# A nanobody against RimM, one side chain at a time

Our target is the PRC barrel domain of ribosome maturation factor RimM from Thermotoga maritima.

Target sequence: EDEYYFYEILDCDVFYESGENVGKVVDIIETGSNDVLVVRKKKKETLIPMTKDCIVEIDKGAKKIIAKEMEWI

Starting nanobody, numbered sequentially rather than by an antibody scheme: QWQLVESGGGLVQAGGSLRLSCTASGFTDPIHIMGWYRQTAGNEREWVAFITDDGATLYADSVKGRFTISRDNAKNTVYLQMNSLKPEDTAVYYCAAKLYGSPGSPHWGQGTPVTVSS

A model of the two together, with the target as the first chain:
Amino acid sequence: EDEYYFYEILDCDVFYESGENVGKVVDIIETGSNDVLVVRKKKKETLIPMTKDCIVEIDKGAKKIIAKEMEWI
Amino acid sequence: QWQLVESGGGLVQAGGSLRLSCTASGFTDPIHIMGWYRQTAGNEREWVAFITDDGATLYADSVKGRFTISRDNAKNTVYLQMNSLKPEDTAVYYCAAKLYGSPGSPHWGQGTPVTVSS
Repeated sequence: EDEYYFYEILDCDVFYESGENVGKVVDIIETGSNDVLVVRKKKKETLIPMTKDCIVEIDKGAKKIIAKEMEWI
Repeated sequence: QWQLVESGGGLVQAGGSLRLSCTASGFTDPIHIMGWYRQTAGNEREWVAFITDDGATLYADSVKGRFTISRDNAKNTVYLQMNSLKPEDTAVYYCAAKLYGSPGSPHWGQGTPVTVSS
């Protein structure tokens, strides 16, 4: 579960553990280390590193990602 | 032909500040994400900070609280304000740009060297 393709992650719905809908993955920044998800809901974008500290679960079949709600700047 | 031009690098004493800037020109499509990477000798290039055209930001843990990224969309220019610099921040800093929906690695500038002396 450590590797994935771009198409598997694009358009996934992202939720915090609380159930709050963060948005859909609209882009991915390839960094050479931890890729970064660009998640968009309406006018707001949220950047989420694909680290174990930030990502709880990726369900490729359901196109759903659970992320930890963390303090973002 | 597109171009990314960095400036603002140089030699600074530990605890000091530098402000990097990078202007993008010649891109025919909107630039979604601009950012900064850095590379020390013998190591892989590592990301430092990103900013979207909407203003969402992300910082690497090693620079959080010390560096601030900002962007002027009208000028296609990204800035990196680097405060409380440490010798460990010594690196070549690269501007990066990623187009909306573009797969693969971002577009890279030529780099601007930063040396932080102890």

The structures we discuss are computed and nothing is measured, so please take every effect on binding as a prediction.

## The CDR loops facing the target's Asp27 and Glu45

Let's begin in CDR1 with H32Q, which ranks worse than the starting design. The binder's His32 lies against the target's Asp27 and hydrogen bonds to both Asp27 and Glu45. Glutamine can donate hydrogen bonds too, but this variant has no reliable modeled pose, so we cannot say what it touches. A reasonable inference is that a compact, rigid ring bridges these carboxylates more readily than a flexible amide. We keep the histidine.

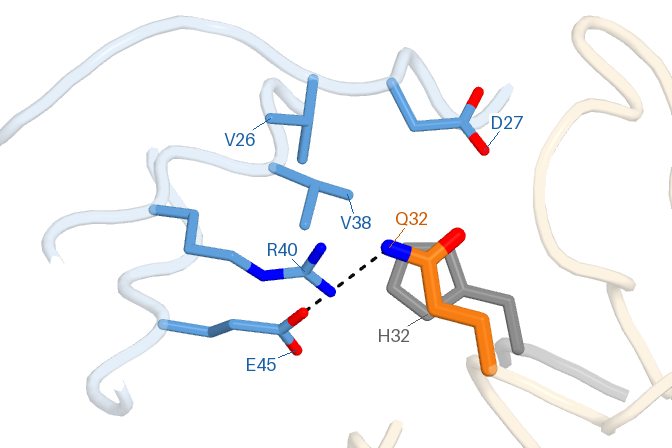
H32Q beside the target's Asp27, Val38 and Glu45, with the old side chain in gray, the new one in orange and target residues in blue. These views use one predicted model apiece and draw its polar contacts as dashes; the text follows the consensus of the predictions, so the two can differ.

Now over to CDR3, where K98L brings a large predicted loss against the starting design. The binder's Lys98 does double duty: its charged tip forms a salt bridge with the target's Asp27, and it also rests against the target's Ile29. Leucine offers hydrocarbon but no charge, and the model no longer places the nanobody with any certainty. Greasy contact alone seems insufficient beside this aspartate, and Lys98 stays.

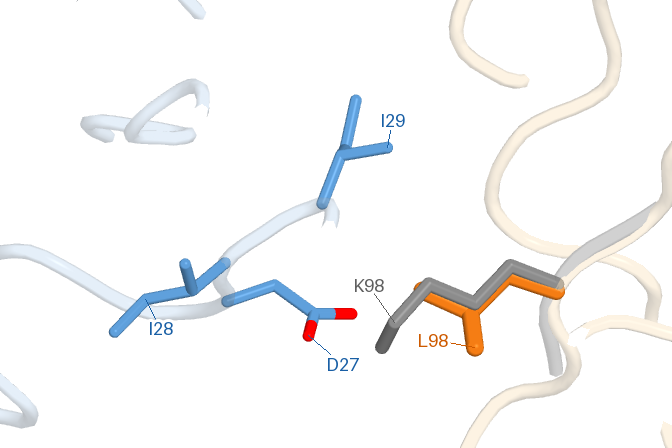
K98L, with the variant laid onto the earlier design's pose, near the target's Asp27, Ile28 and Ile29.

The next step, D53R in CDR2, leaves the ranking about where it was. The binder's Asp53 sits close to the target's Glu45, negative next to negative, so you might expect reversing the charge to help. But the arginine finds no lasting partner. Elsewhere, the binder's His32 loses its packing against the target's Asp27, and its Gly101 loses a backbone hydrogen bond to that residue. Those losses may cancel any relief from repulsion. We stay with the starting design.

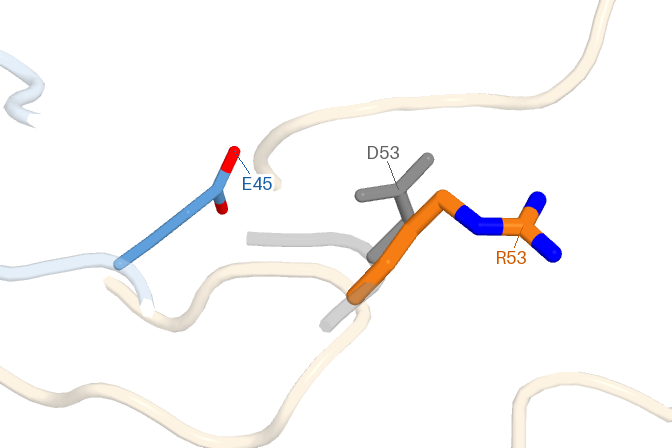
D53R next to the target's Glu45.

Back in CDR3, the K98S variant is expected to be a weaker binder than the start. Serine is polar, but it is short and uncharged, a poor substitute for a lysine that pairs with the target's Asp27 and leans on Ile29. Again there is no dependable pose to inspect. With both a hydrophobic and a polar replacement falling behind, the likely requirement is positive charge on a long side chain, so we retain lysine.

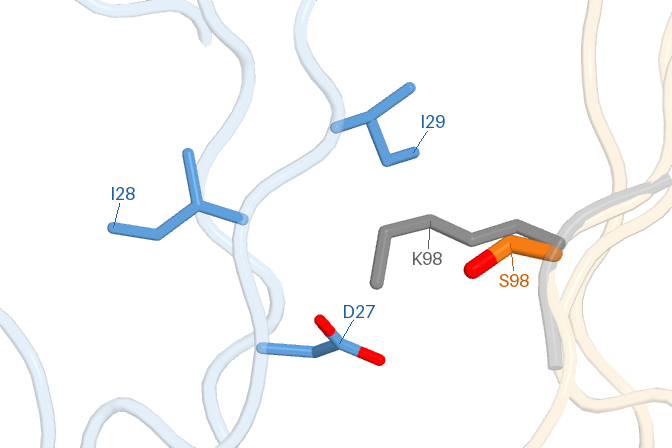
K98S, superimposed on the earlier design's pose, with the target's Asp27, Ile28 and Ile29.

In CDR2, D54A ranks better than the starting design. Like its neighbor, the binder's Asp54 holds a negative charge near the target's Glu45. Alanine removes the charge and settles against that glutamate, which suggests that easing repulsion lets the loop fit more comfortably. CDR3 responds too: Lys98 gains a hydrogen bond to the backbone of the target's Ile28, and Pro103 comes into contact with the target's Glu3. We carry D54A forward in the best design so far.

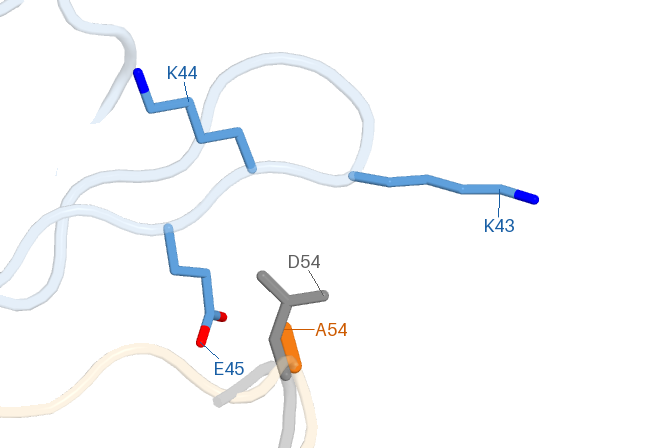
D54A alongside the target's Lys43, Lys44 and Glu45.

On this new background H32Q comes up again, and it ranks far worse than the best design so far. Here the binder's His32 hydrogen bonds to the target's Asp27 and Glu45 while nestling against both of them and Val38. With glutamine, no convincing arrangement of the complex emerges. Seeing the same direction on both backgrounds strengthens the case that the ring's shape matters along with its polarity. His32 remains.

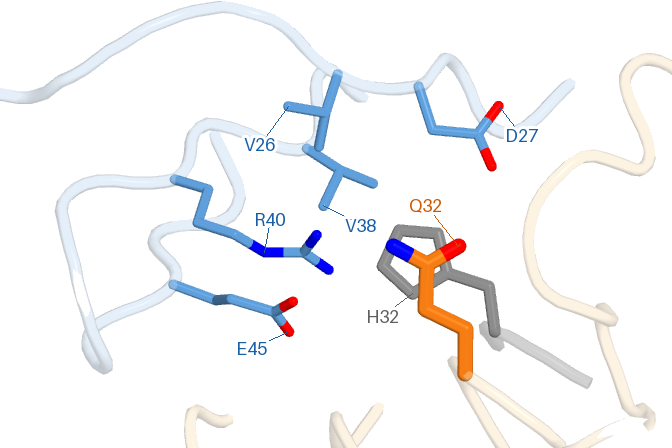
H32Q in the design carrying D54A, among the target's Asp27, Val38 and Glu45.

What about T52H, in CDR2? The predicted loss is large. The binder's Thr52 hydrogen bonds to the target's Glu45 and fits against Glu45 and Leu47. With a hydroxyl and a methyl group, threonine is well suited to this boundary between charged and oily surface. Histidine is probably too bulky, although the variant's pose is too uncertain to show a clash. We keep threonine.

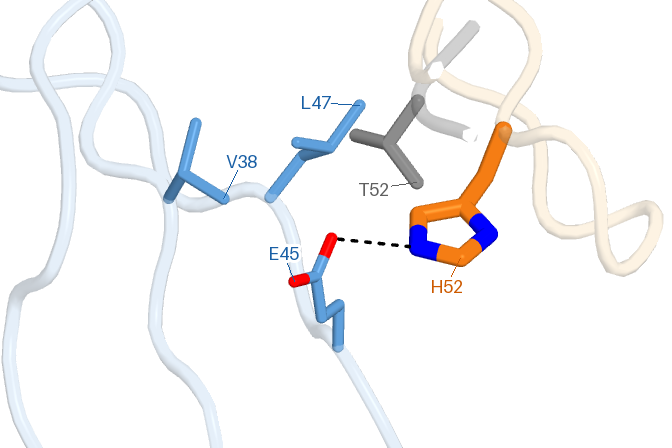
T52H with the target's Val38, Glu45 and Leu47.

## The hydrophobic surface around the target's Ile29

Staying in CDR2, F50I ranks about level with the best design so far. The binder's Phe50 covers the target's Ile29 and Thr31, whereas isoleucine meets Val36 and Leu47. Other binder residues adjust: Ile33 reaches the target's Val38, framework Tyr37 picks up Ile29, and framework Trp47 trades Thr31 for Pro49. It looks as though one hydrophobic arrangement is exchanged for a comparable one. The mutation is not carried forward.

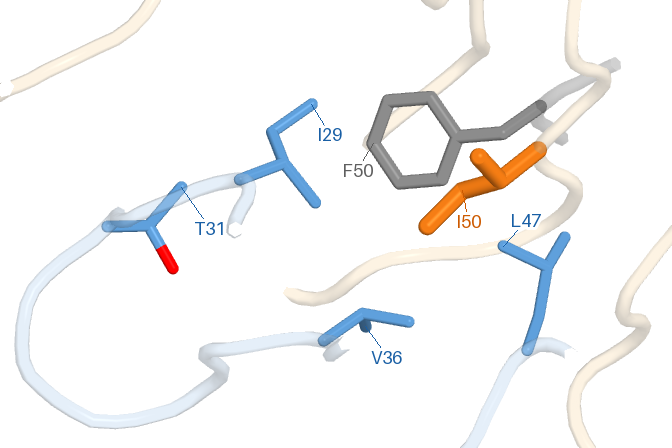
F50I among the target's Ile29, Thr31, Val36 and Leu47.

At the same position, F50M is expected to give a much weaker binder. We lose the ring that lies on the target's Ile29 and Thr31, and there is no trustworthy pose to tell us what replaces it. Phenylalanine, isoleucine and methionine are all hydrophobic, so that property cannot be the whole story. Perhaps a ring or a branched side chain supplies a firm shape that flexible methionine lacks. Phe50 stays.

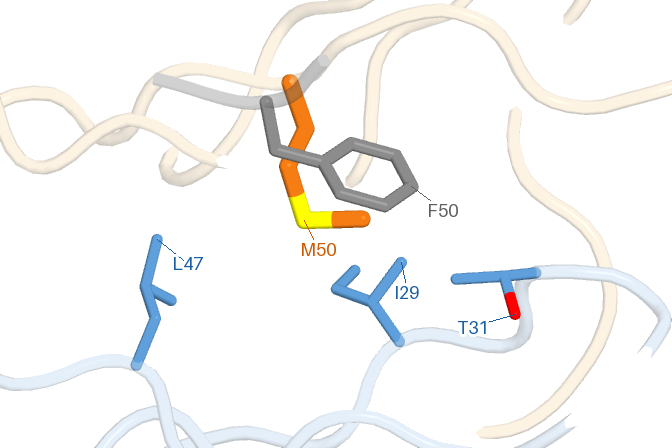
F50M facing the target's Ile29, Thr31 and Leu47.

We move to CDR1 for I33L, which ranks far worse. The binder's Ile33 touches the target's Asp27 and Ile29. Leucine keeps only Ile29, while the binder's Tyr37 gains a hydrogen bond to the backbone of the target's Glu30. These modest changes do not account for so large a drop. Leucine branches one carbon farther from the backbone, which might disturb the local fit, and we set it aside.

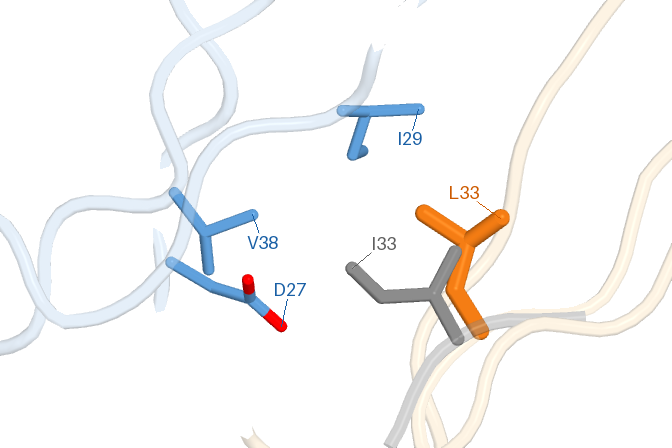
I33L near the target's Asp27, Ile29 and Val38.

Another mutation there, I33V, yields a predicted gain. Valine also keeps the target's Ile29 and gives up Asp27, so losing Asp27 is unlikely to explain the leucine result. The contacts alone do not explain this gain either. Valine shares isoleucine's branching at the beta carbon but is smaller, and may fit a tight space more easily. The best design so far now carries I33V and D54A.

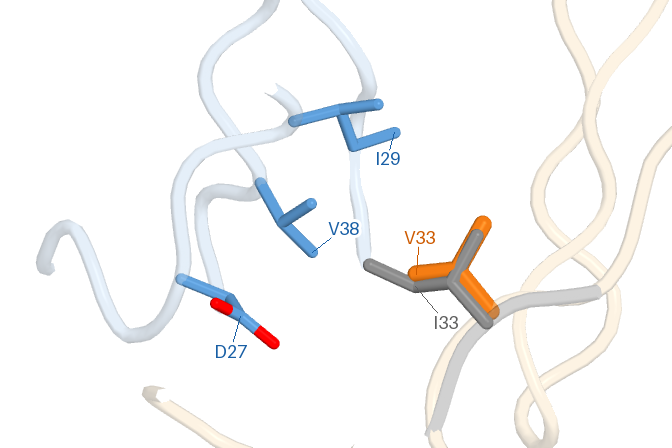
I33V near the target's Asp27, Ile29 and Val38.

## CDR3 and the other loops, across the target's Phe6, Glu30 and strands

Our next step is P103R in CDR3, and the variant is expected to be a stronger binder. In the best design so far, the binder's Pro103 rests on Phe6, in a helix of the target. Arginine preserves that contact and extends to the target's loop residue Glu30, lying against it and forming a salt bridge. A hydrocarbon stem ending in a positive charge plausibly suits this mix of aromatic and acidic neighbors. P103R joins the mutations we carry forward.

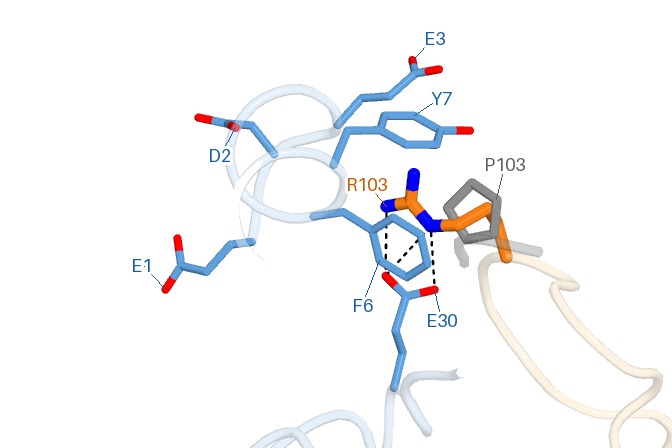
P103R with the target's Glu3, Phe6, Tyr7 and Glu30.

Returning to CDR1, V33L produces a large predicted loss. Both side chains touch the target's Ile29, so the contacts offer no explanation. But notice that leucine has now fallen well behind both isoleucine and valine. That fits a preference for branching close to the backbone, and we hold on to Val33.

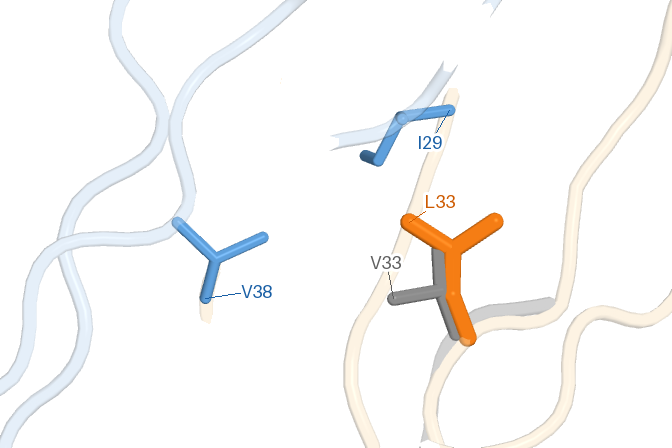
V33L beside the target's Ile29 and Val38.

In CDR3, R103L ranks worse than the best design so far. Leucine still meets the target's Phe6, but the salt bridge and packing with Glu30 are gone. Proline, leucine and arginine all reach Phe6, and only arginine engages Glu30. That interaction is therefore the likeliest source of its advantage, and we keep Arg103.

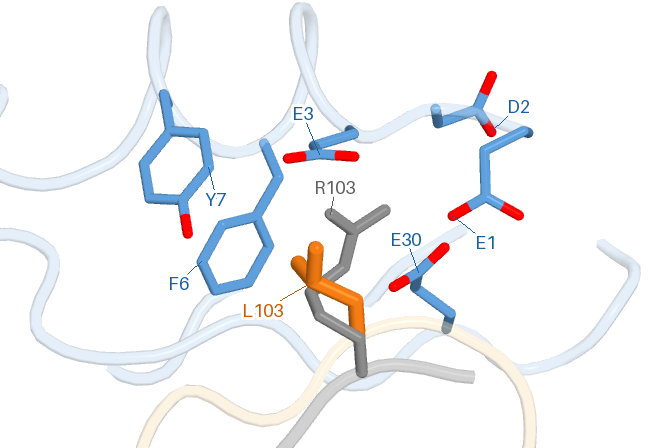
R103L with the target's Glu3, Phe6, Tyr7 and Glu30.

In the same loop, Y100I makes little difference to the ranking. In the starting design, the binder's Tyr100 hydrogen bonds to the target's Arg40 and Glu45, but in the best design so far it only grazes Val26, Asp27 and Arg40. Isoleucine sits against Asp27, with no way to complement its charge. Apparently little is given up and little is added, so the tyrosine stays.

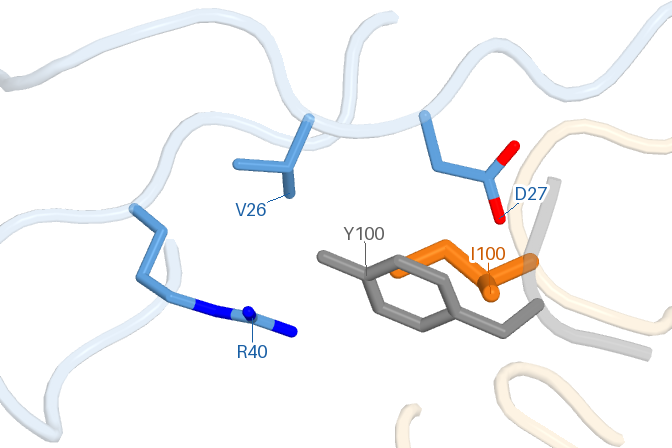
Y100I next to the target's Val26, Asp27 and Arg40.

Over in CDR2, A56T ranks far worse. The binder's Ala56 lies against the target's Glu45. Threonine keeps that contact, adds a hydrogen bond to Glu45 and reaches Leu47, while the binder's Tyr37 gains contact with the target's Thr31. That sounds attractive until you look at the binder's other residues: His32 loses its hydrogen bond to Glu45, and Ala54 no longer touches it. The larger side chain may be engaging the glutamate at the expense of a more valuable arrangement. We keep alanine.

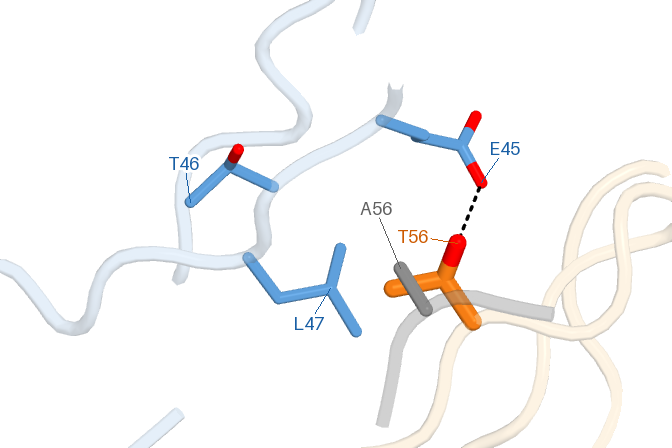
A56T alongside the target's Glu45, Thr46 and Leu47.

## The whole interface

The best design overall combines I33V, D54A and P103R. It ranks far better than the start, and its interface is predicted with confidence.

Here is its sequence: QWQLVESGGGLVQAGGSLRLSCTASGFTDPIHVMGWYRQTAGNEREWVAFITDAGATLYADSVKGRFTISRDNAKNTVYLQMNSLKPEDTAVYYCAAKLYGSRGSPHWGQGTPVTVSS

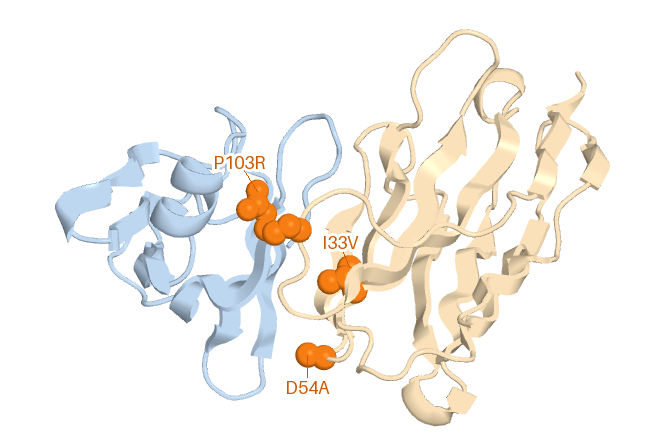
The whole final complex, with the target in pale blue, the binder in pale orange and the side chains of I33V, D54A and P103R as orange spheres.

So what does this target want from a binder? First, the predictions favor long, positively charged side chains where they can reach an acidic partner. The binder's Lys98 pairs with the target's Asp27 while touching Ile29, and its Arg103 pairs with Glu30 while touching Phe6. Backbone hydrogen bonds from the binder's Gly101 and Gly104 support Asp27 and Glu30, respectively.

Around the target's Glu45, they favor compact hydrogen bonding partners, His32 and Thr52, with small, neutral alanines at binder positions 54 and 56. Over the hydrophobic surface, they favor a small beta-branched valine at 33 against the target's Ile29, and phenylalanine at 50, where isoleucine does about as well. The binder's Trp47 on the target's Thr31, and its Leu58 on Val36, Leu47 and Pro49, complete the modeled surface, though no step tests them. Binder positions 53 and 100 each tolerate the one replacement tried.

Finally, the predictions disfavor an acid at binder position 54, loss of the positive charge at 98 or 103, glutamine at 32, leucine at 33, methionine at 50, and the larger side chains tried at 52 and 56. Near the target's Glu45 especially, they favor preserving the existing network over adding a hydrogen bond that disrupts it.